Engineer: The target is a flavin reductase family protein from Alphaproteobacteria, possibly just one domain of it.

Target sequence: MTLLGTSADSRDTRQFNARELRAAFGHFPTGVCVITGMQPDGTPFGLTVSSFQTLSLDPALILYSVRRGAASLDFLSRRACFAVNILQAGQDWIARQFASHCRDRFASVAWQASRRGNPLLHDALARFECSVWKTYDGGDHVIVIGQINDIDGLQGGKPLIFHRGGFVPVPDLRSSHHPADGAPT

Starting 68-residue minibinder: MTNEERQKIFEKLTDEEAKKYVDELRENADRVLEEHQETGKYSREAVADAFDAYIFTASLFYGPLFFE

Structure prediction before any mutation:
Amino acid sequence: MTLLGTSADSRDTRQFNARELRAAFGHFPTGVCVITGMQPDGTPFGLTVSSFQTLSLDPALILYSVRRGAASLDFLSRRACFAVNILQAGQDWIARQFASHCRDRFASVAWQASRRGNPLLHDALARFECSVWKTYDGGDHVIVIGQINDIDGLQGGKPLIFHRGGFVPVPDLRSSHHPADGAPT
Amino acid sequence: MTNEERQKIFEKLTDEEAKKYVDELRENADRVLEEHQETGKYSREAVADAFDAYIFTASLFYGPLFFE
């Protein structure tokens, strides 16, 4: 609310308490992904994101965002290739490790390089290998658009969910809108 | 400690104090993870607890896009 009686009322945007805005954002549940790639020196990199989004079927595009000033942004902005690893339930420890500043984010994580050179995490729910399509300004973040070059996924796996600052269980699929679907396979 | 308890602690802090608190939680979580990896001193549960405290509190301070 402004100090002048009507000036803020004539605008589309009220001023937000920063904590209010962040809390409101947290109500939207997301999956959890790790973005992986290979640095020029041959070492892998990875970072956890909660911002993965599907974008287009033709061309096949996805997006995610990276905070401006993050070291990985320079690599991702300049690299043609990366992988998106959608994490499944039970991979919350991997999400934590790729959100850390520990010396070796890949320690004890099972992975292998693809033919395209991207690190692919074992047991991810799905994996997309991408090339950078475009990047866009997103305020304090950069939007990275990836064109999908290859995919694979696990049948029957449950996603890792992030909601209100925590990793949360997902209900059994048969408990959603199909109560009589029978046993999961 | 529950996330409700963590939120009550966070709500009492100024923005300056909250940033320092988030940084301390991050540093502790990173340290616990590295000692788990290097020596096995901490269990996987201890690592998870340290990161859950950090991640929840960081999401309050930076929003859900704090990952990177």

What is the site like?

Analyst: It includes helical arginines R19, R22 and R96, a loop around H101, and strand residues such as T48, H141 and F162. All structures and outcomes here are computed, with binding predicted from a model's interface score, not measured.

Engineer: The first trial makes D30P and L33I in binder helix 2. D30 hydrogen-bonds to the target's H101 backbone, and L33 rests against target Q97 and C102. What happens?

Analyst: It ranks far worse, with no reliable bound structure. Proline probably disrupts the helix, though the changes aren't separated.

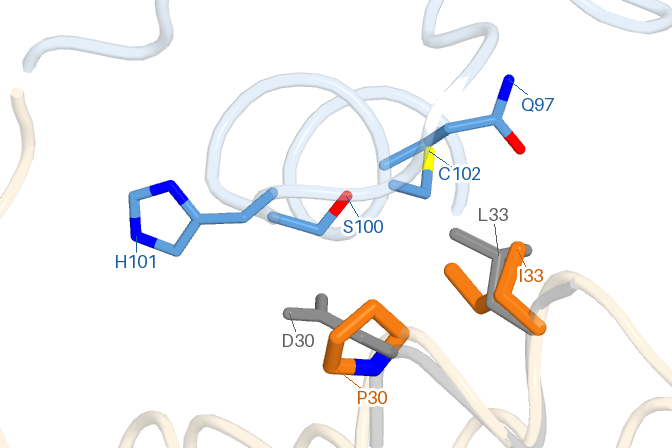
D30P and L33I near Q97, H101 and C102, with old side chains gray, new ones orange and target residues blue. The close-ups each come from a single predicted structure, whose polar contacts are dashed; the text goes by what most predictions agree on, which may be fewer bonds.

Engineer: What about F10W? In helix 1, F10 lies against target R19.

Analyst: The score is about level. Tryptophan keeps that packing and adds a backbone hydrogen bond to R19, without evident benefit.

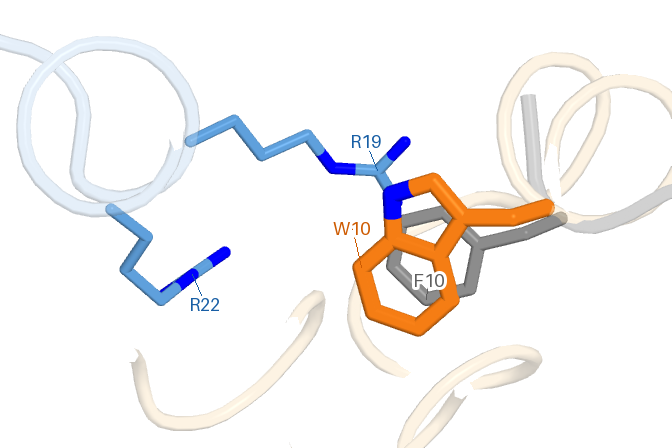
F10W beside target R19 and R22.

Engineer: And E68M, where the binder's tail touches target L47 and A70?

Analyst: Predicted binding is similar. Methionine contacts target L47, V49, S65 and V66, with a backbone bond to R67, suggesting an adaptable tip.

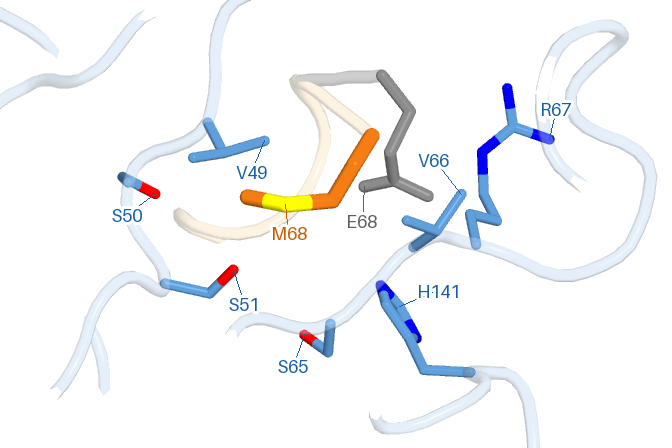
E68M near target V49, S65, V66 and R67.

Engineer: R44K changes a helix 3 residue that leans on target W93.

Analyst: It ranks about the same. Lysine makes no lasting contact, so that packing seems dispensable.

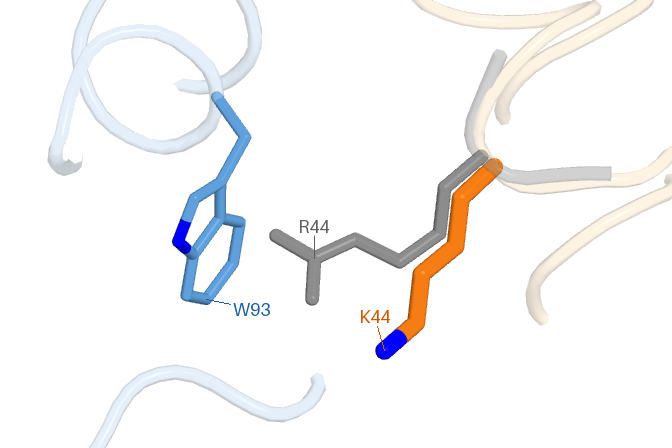
R44K beside target W93.

Engineer: How does F61V fare? In helix 3, F61 hydrogen-bonds through its backbone to target R22.

Analyst: It is superior by the score and replaces the start as incumbent, the design to beat. Valine keeps the same bond, so the contacts leave the gain unexplained.

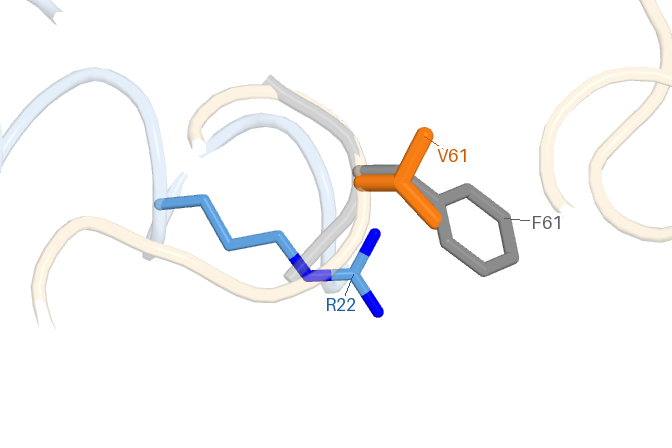
F61V beside target R22.

Engineer: Next door is Y62F, where tyrosine only grazes target R22.

Analyst: The rank holds, and the incumbent stays. Phenylalanine grazes R22 too, so the hydroxyl appears unimportant here.

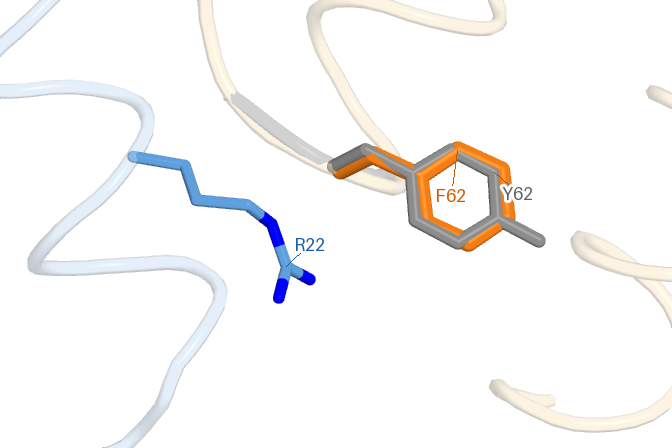
Y62F beside target R22.

Engineer: Now E11N with L65N. E11 in helix 1 brushes target R19, while L65 in the tail sits against target S51.

Analyst: The pair is predicted to bind more tightly, and both changes carry forward. N11 remains marginal, but N65 hydrogen-bonds to target S65 and H141, and binder A48 settles against target R96. An amide plausibly suits those polar neighbors better than leucine, although neither change is tried alone.

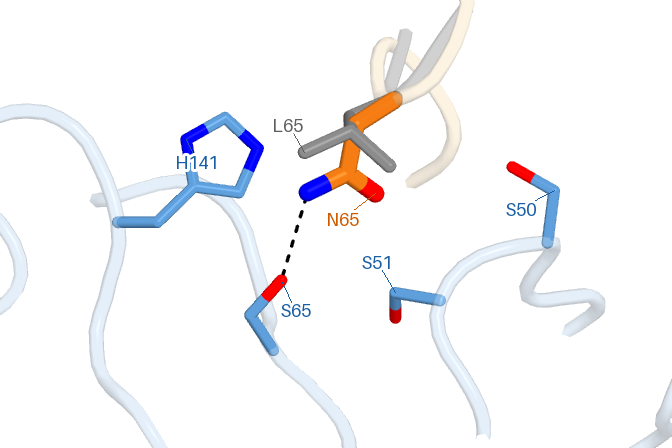
L65N among target S50, S51, S65 and H141.

Engineer: What of Y62F with F67L? Y62 skims target R22, and F67 nestles among target T48, V49, S50, A99 and F162.

Analyst: Together they are predicted to diminish binding. F62 still skims R22, but L67 loses S50 and A99, and binder N65 loses its side-chain hydrogen bonds. New links to target R19 and R103 don't compensate. Since Y62F was neutral earlier, leucine underfilling the pocket is the likelier cause.

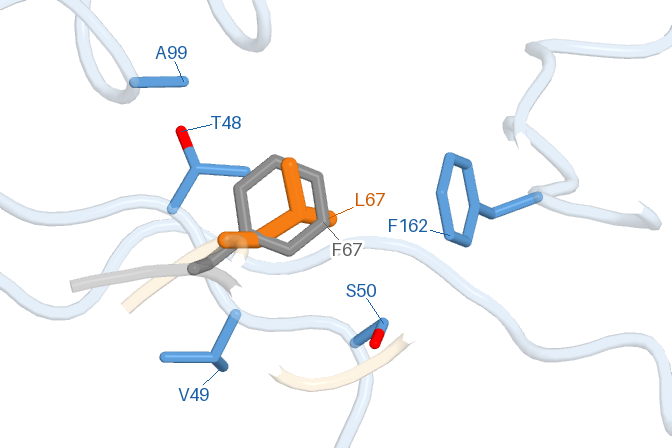
F67L among target T48, V49, S50, A99 and F162.

Engineer: L60D alters a helix 3 residue whose backbone bonds to target R22.

Analyst: That ranks worse. The bond survives and binder F10 gains one to target R19, so contacts don't explain it. Aspartate may destabilize the helix.

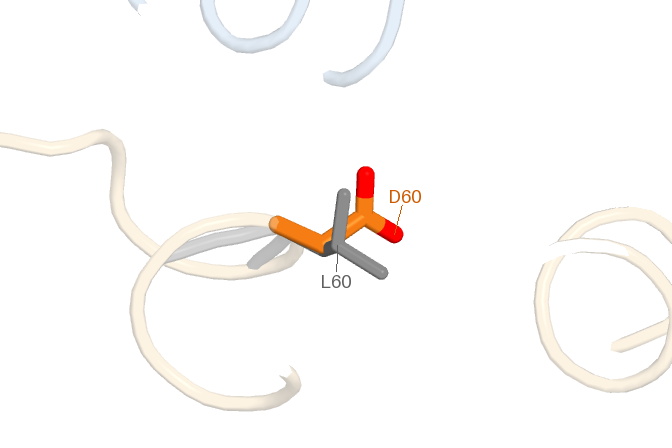
L60D, with no target residue close enough to draw.

Engineer: Suppose V32I accompanies V61F. V32 in helix 2 has no stable target contact, and V61 has its backbone bond to target R22.

Analyst: They roughly tie with the incumbent, which stays. Both positions behave as before, while binder E34 and E38 engage target R103. Restoring phenylalanine costs nothing apparent in this combination, which cautions against calling valine essential.

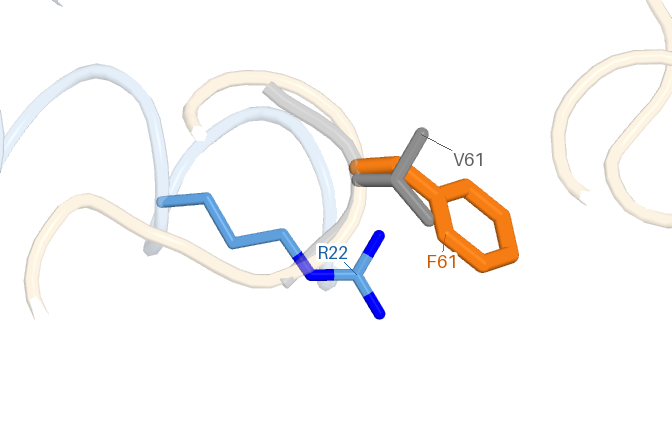
V61F beside target R22.

Engineer: Then F10Y with F51G? F10 packs against target R19, and F51 in helix 3 covers target R96 and S100.

Analyst: This is predicted to boost binding and becomes the incumbent. Y10 keeps the packing and hydrogen-bonds to R19 and R22, while binder E34 bonds to the target's R103 backbone. G51 hardly reaches R96, and binder A48 loses its packing there. Tyrosine's hydroxyl may drive the gain, but removing bulk at 51 could also contribute.

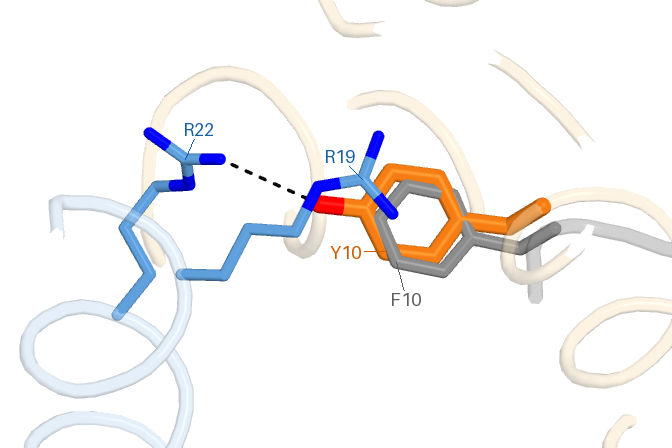
F10Y beside target R19 and R22.

Engineer: E68K reverses the tip's charge, where glutamate now touches target V49 and V66.

Analyst: Little moves in the score, so glutamate remains. Lysine lies against target R67 despite their like charges. The binder adds backbone bonds to target R19 and loses a bond to Q97, perhaps evening things out.

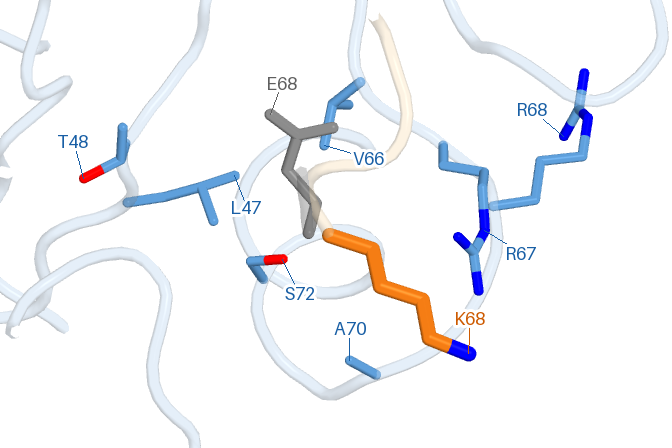
E68K near target V66, R67 and A70.

Engineer: Consider A18D with Y62F. A18 in helix 2 lightly touches target R19, and Y62 brushes target R22 and R67.

Analyst: This design is far inferior by the score. F62 still brushes R22. D18 forms a salt bridge with R19, but binder Y10 loses its hydrogen bonds to both arginines, and L13 its backbone bond to R19. Aspartate may draw R19 away from better partners, though its effect isn't isolated.

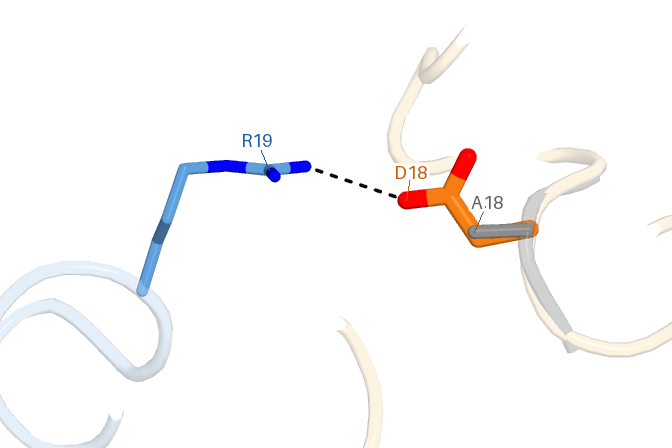
A18D beside target R19.

Engineer: L13D and G63Q both fall in loops. L13's backbone bonds to target R19, and G63 just reaches target R22.

Analyst: Binding is predicted to be far weaker, and no dependable pose emerges. Glycine may permit a turn the tail needs, or leucine may support the fold. Either could be responsible.

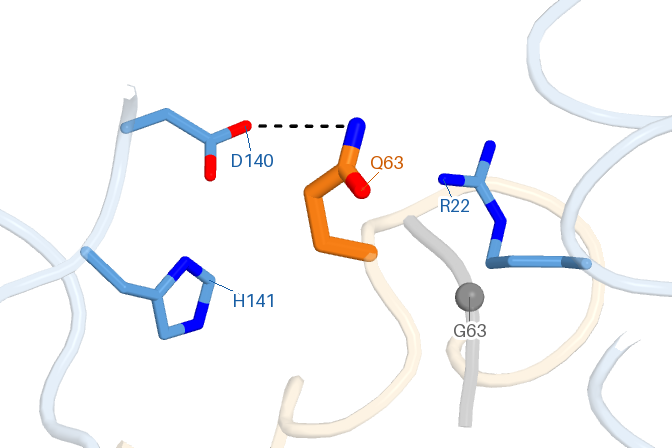
G63Q near target R22, D140 and H141.

Engineer: How about F66T with F67L? F66 skims target R67 and F162, while F67 occupies its pocket between target T48 and F162.

Analyst: The combination ranks worse. T66 grazes target R67 and H141, L67 retains only T48 and F162, and binder N65 loses a bond to H141. Both designs containing F67L decline, suggesting the ring matters, though it never changes alone.

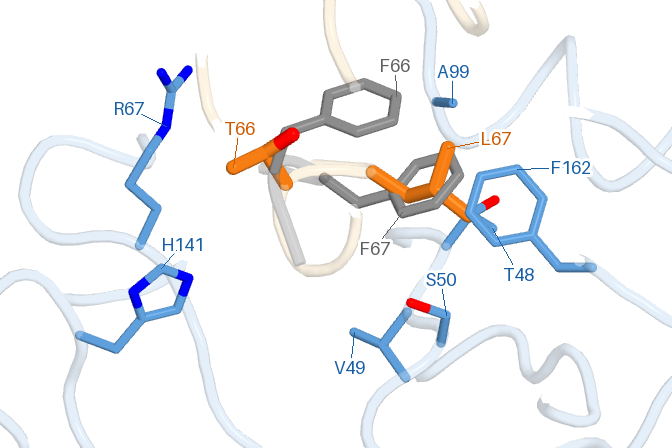
F66T and F67L near target T48, R67, H141 and F162.

Engineer: A48L enlarges a helix 3 residue that scarcely meets target R96.

Analyst: It is predicted to bind more weakly. Leucine packs against target W93 and R96, so lost contact isn't the explanation. Its bulk might hinder the helix from seating.

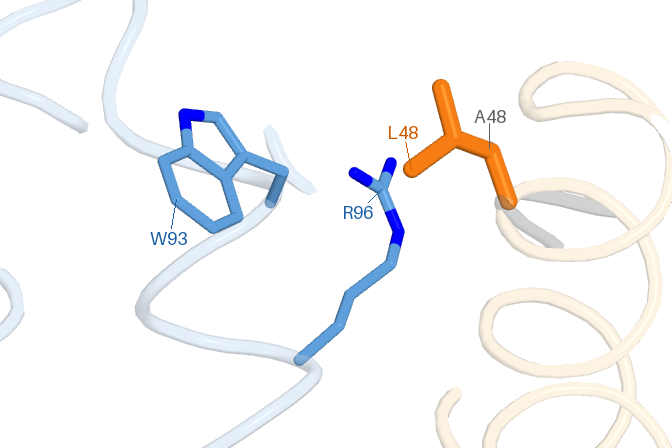
A48L beside target W93 and R96.

Engineer: And R44D with E68K? R44 now only brushes target W93, and E68 contacts target V49 and V66.

Analyst: Predicted binding is essentially unchanged, and neither is kept. D44 has no persistent partner. K68 touches target R67 and A70, and the tail adds backbone bonds to R67. Both positions seem tolerant of charge reversal.

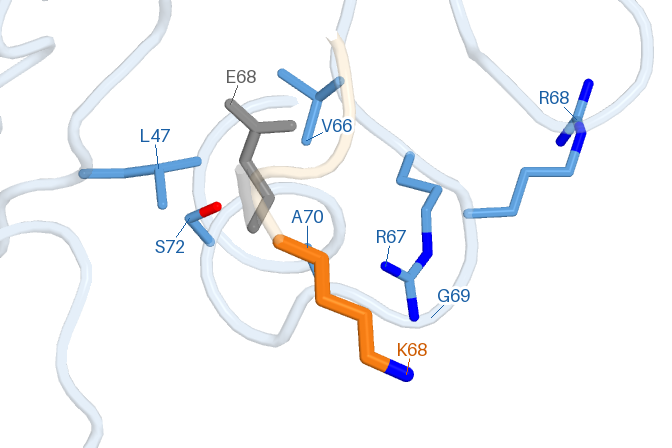
E68K near target V66, R67 and A70.

Engineer: Y62L removes the ring that grazes target R22 and R67.

Analyst: It ranks alongside the incumbent. Leucine still grazes R22, and binder E68 gains a salt bridge with target R105. The ring looks optional.

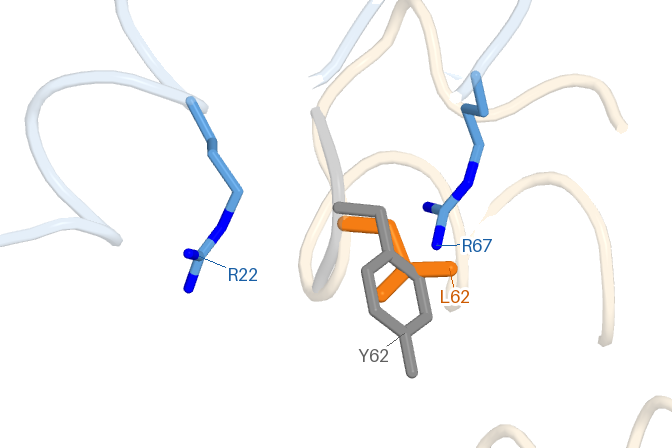
Y62L near target R22 and R67.

Engineer: Which design is best overall?

Analyst: The one carrying F10Y, E11N, F51G, F61V and L65N. It ranks far better than the start, with a confidently predicted interface.

Final sequence: MTNEERQKIYNKLTDEEAKKYVDELRENADRVLEEHQETGKYSREAVADAGDAYIFTASLVYGPNFFE

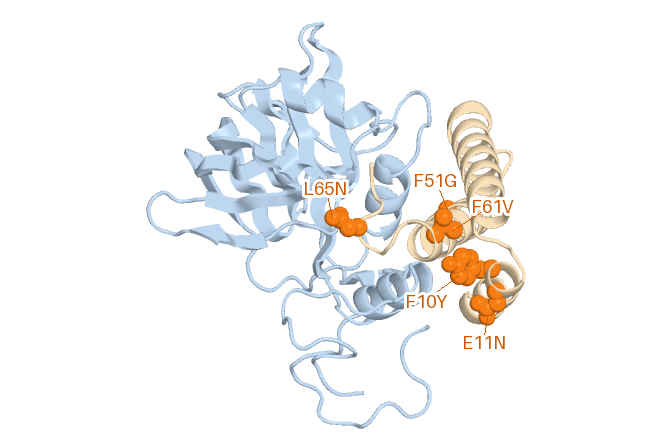
The final complex, with the target pale blue, the binder pale orange and changed side chains as orange spheres.

Engineer: So what does this target want from a binder?

Analyst: Around target R19 and R22, the predictions favor a ring that also hydrogen-bonds, as binder Y10 does, supported by acidic D15 and the backbones of L13, L60 and V61.

Along helix 2, they favor retaining D30, L33, E34 and Q37, whose polar groups and packing hold the target from Q97 to A107. In helix 3, acidic D52 pairs with target R96, and hydrophobic I55 meets target F162 and F167. Those contacts are modelled, but mostly untested by individual changes.

In the tail, they favor P64 against target F25, an amide at 65 for target S65 and H141, and phenylalanine at 67 to fill the pocket. Binder positions 44, 62 and 68 tolerate the alternatives tried.

The predictions disfavor leucine at 48 and aspartate at 60. With less certainty, because the changes came in pairs, they disfavor aspartate at 18, leucine at 67, proline at 30, and L13D with G63Q. Even beside these arginines, an added acid or an extra contact need not improve predicted binding.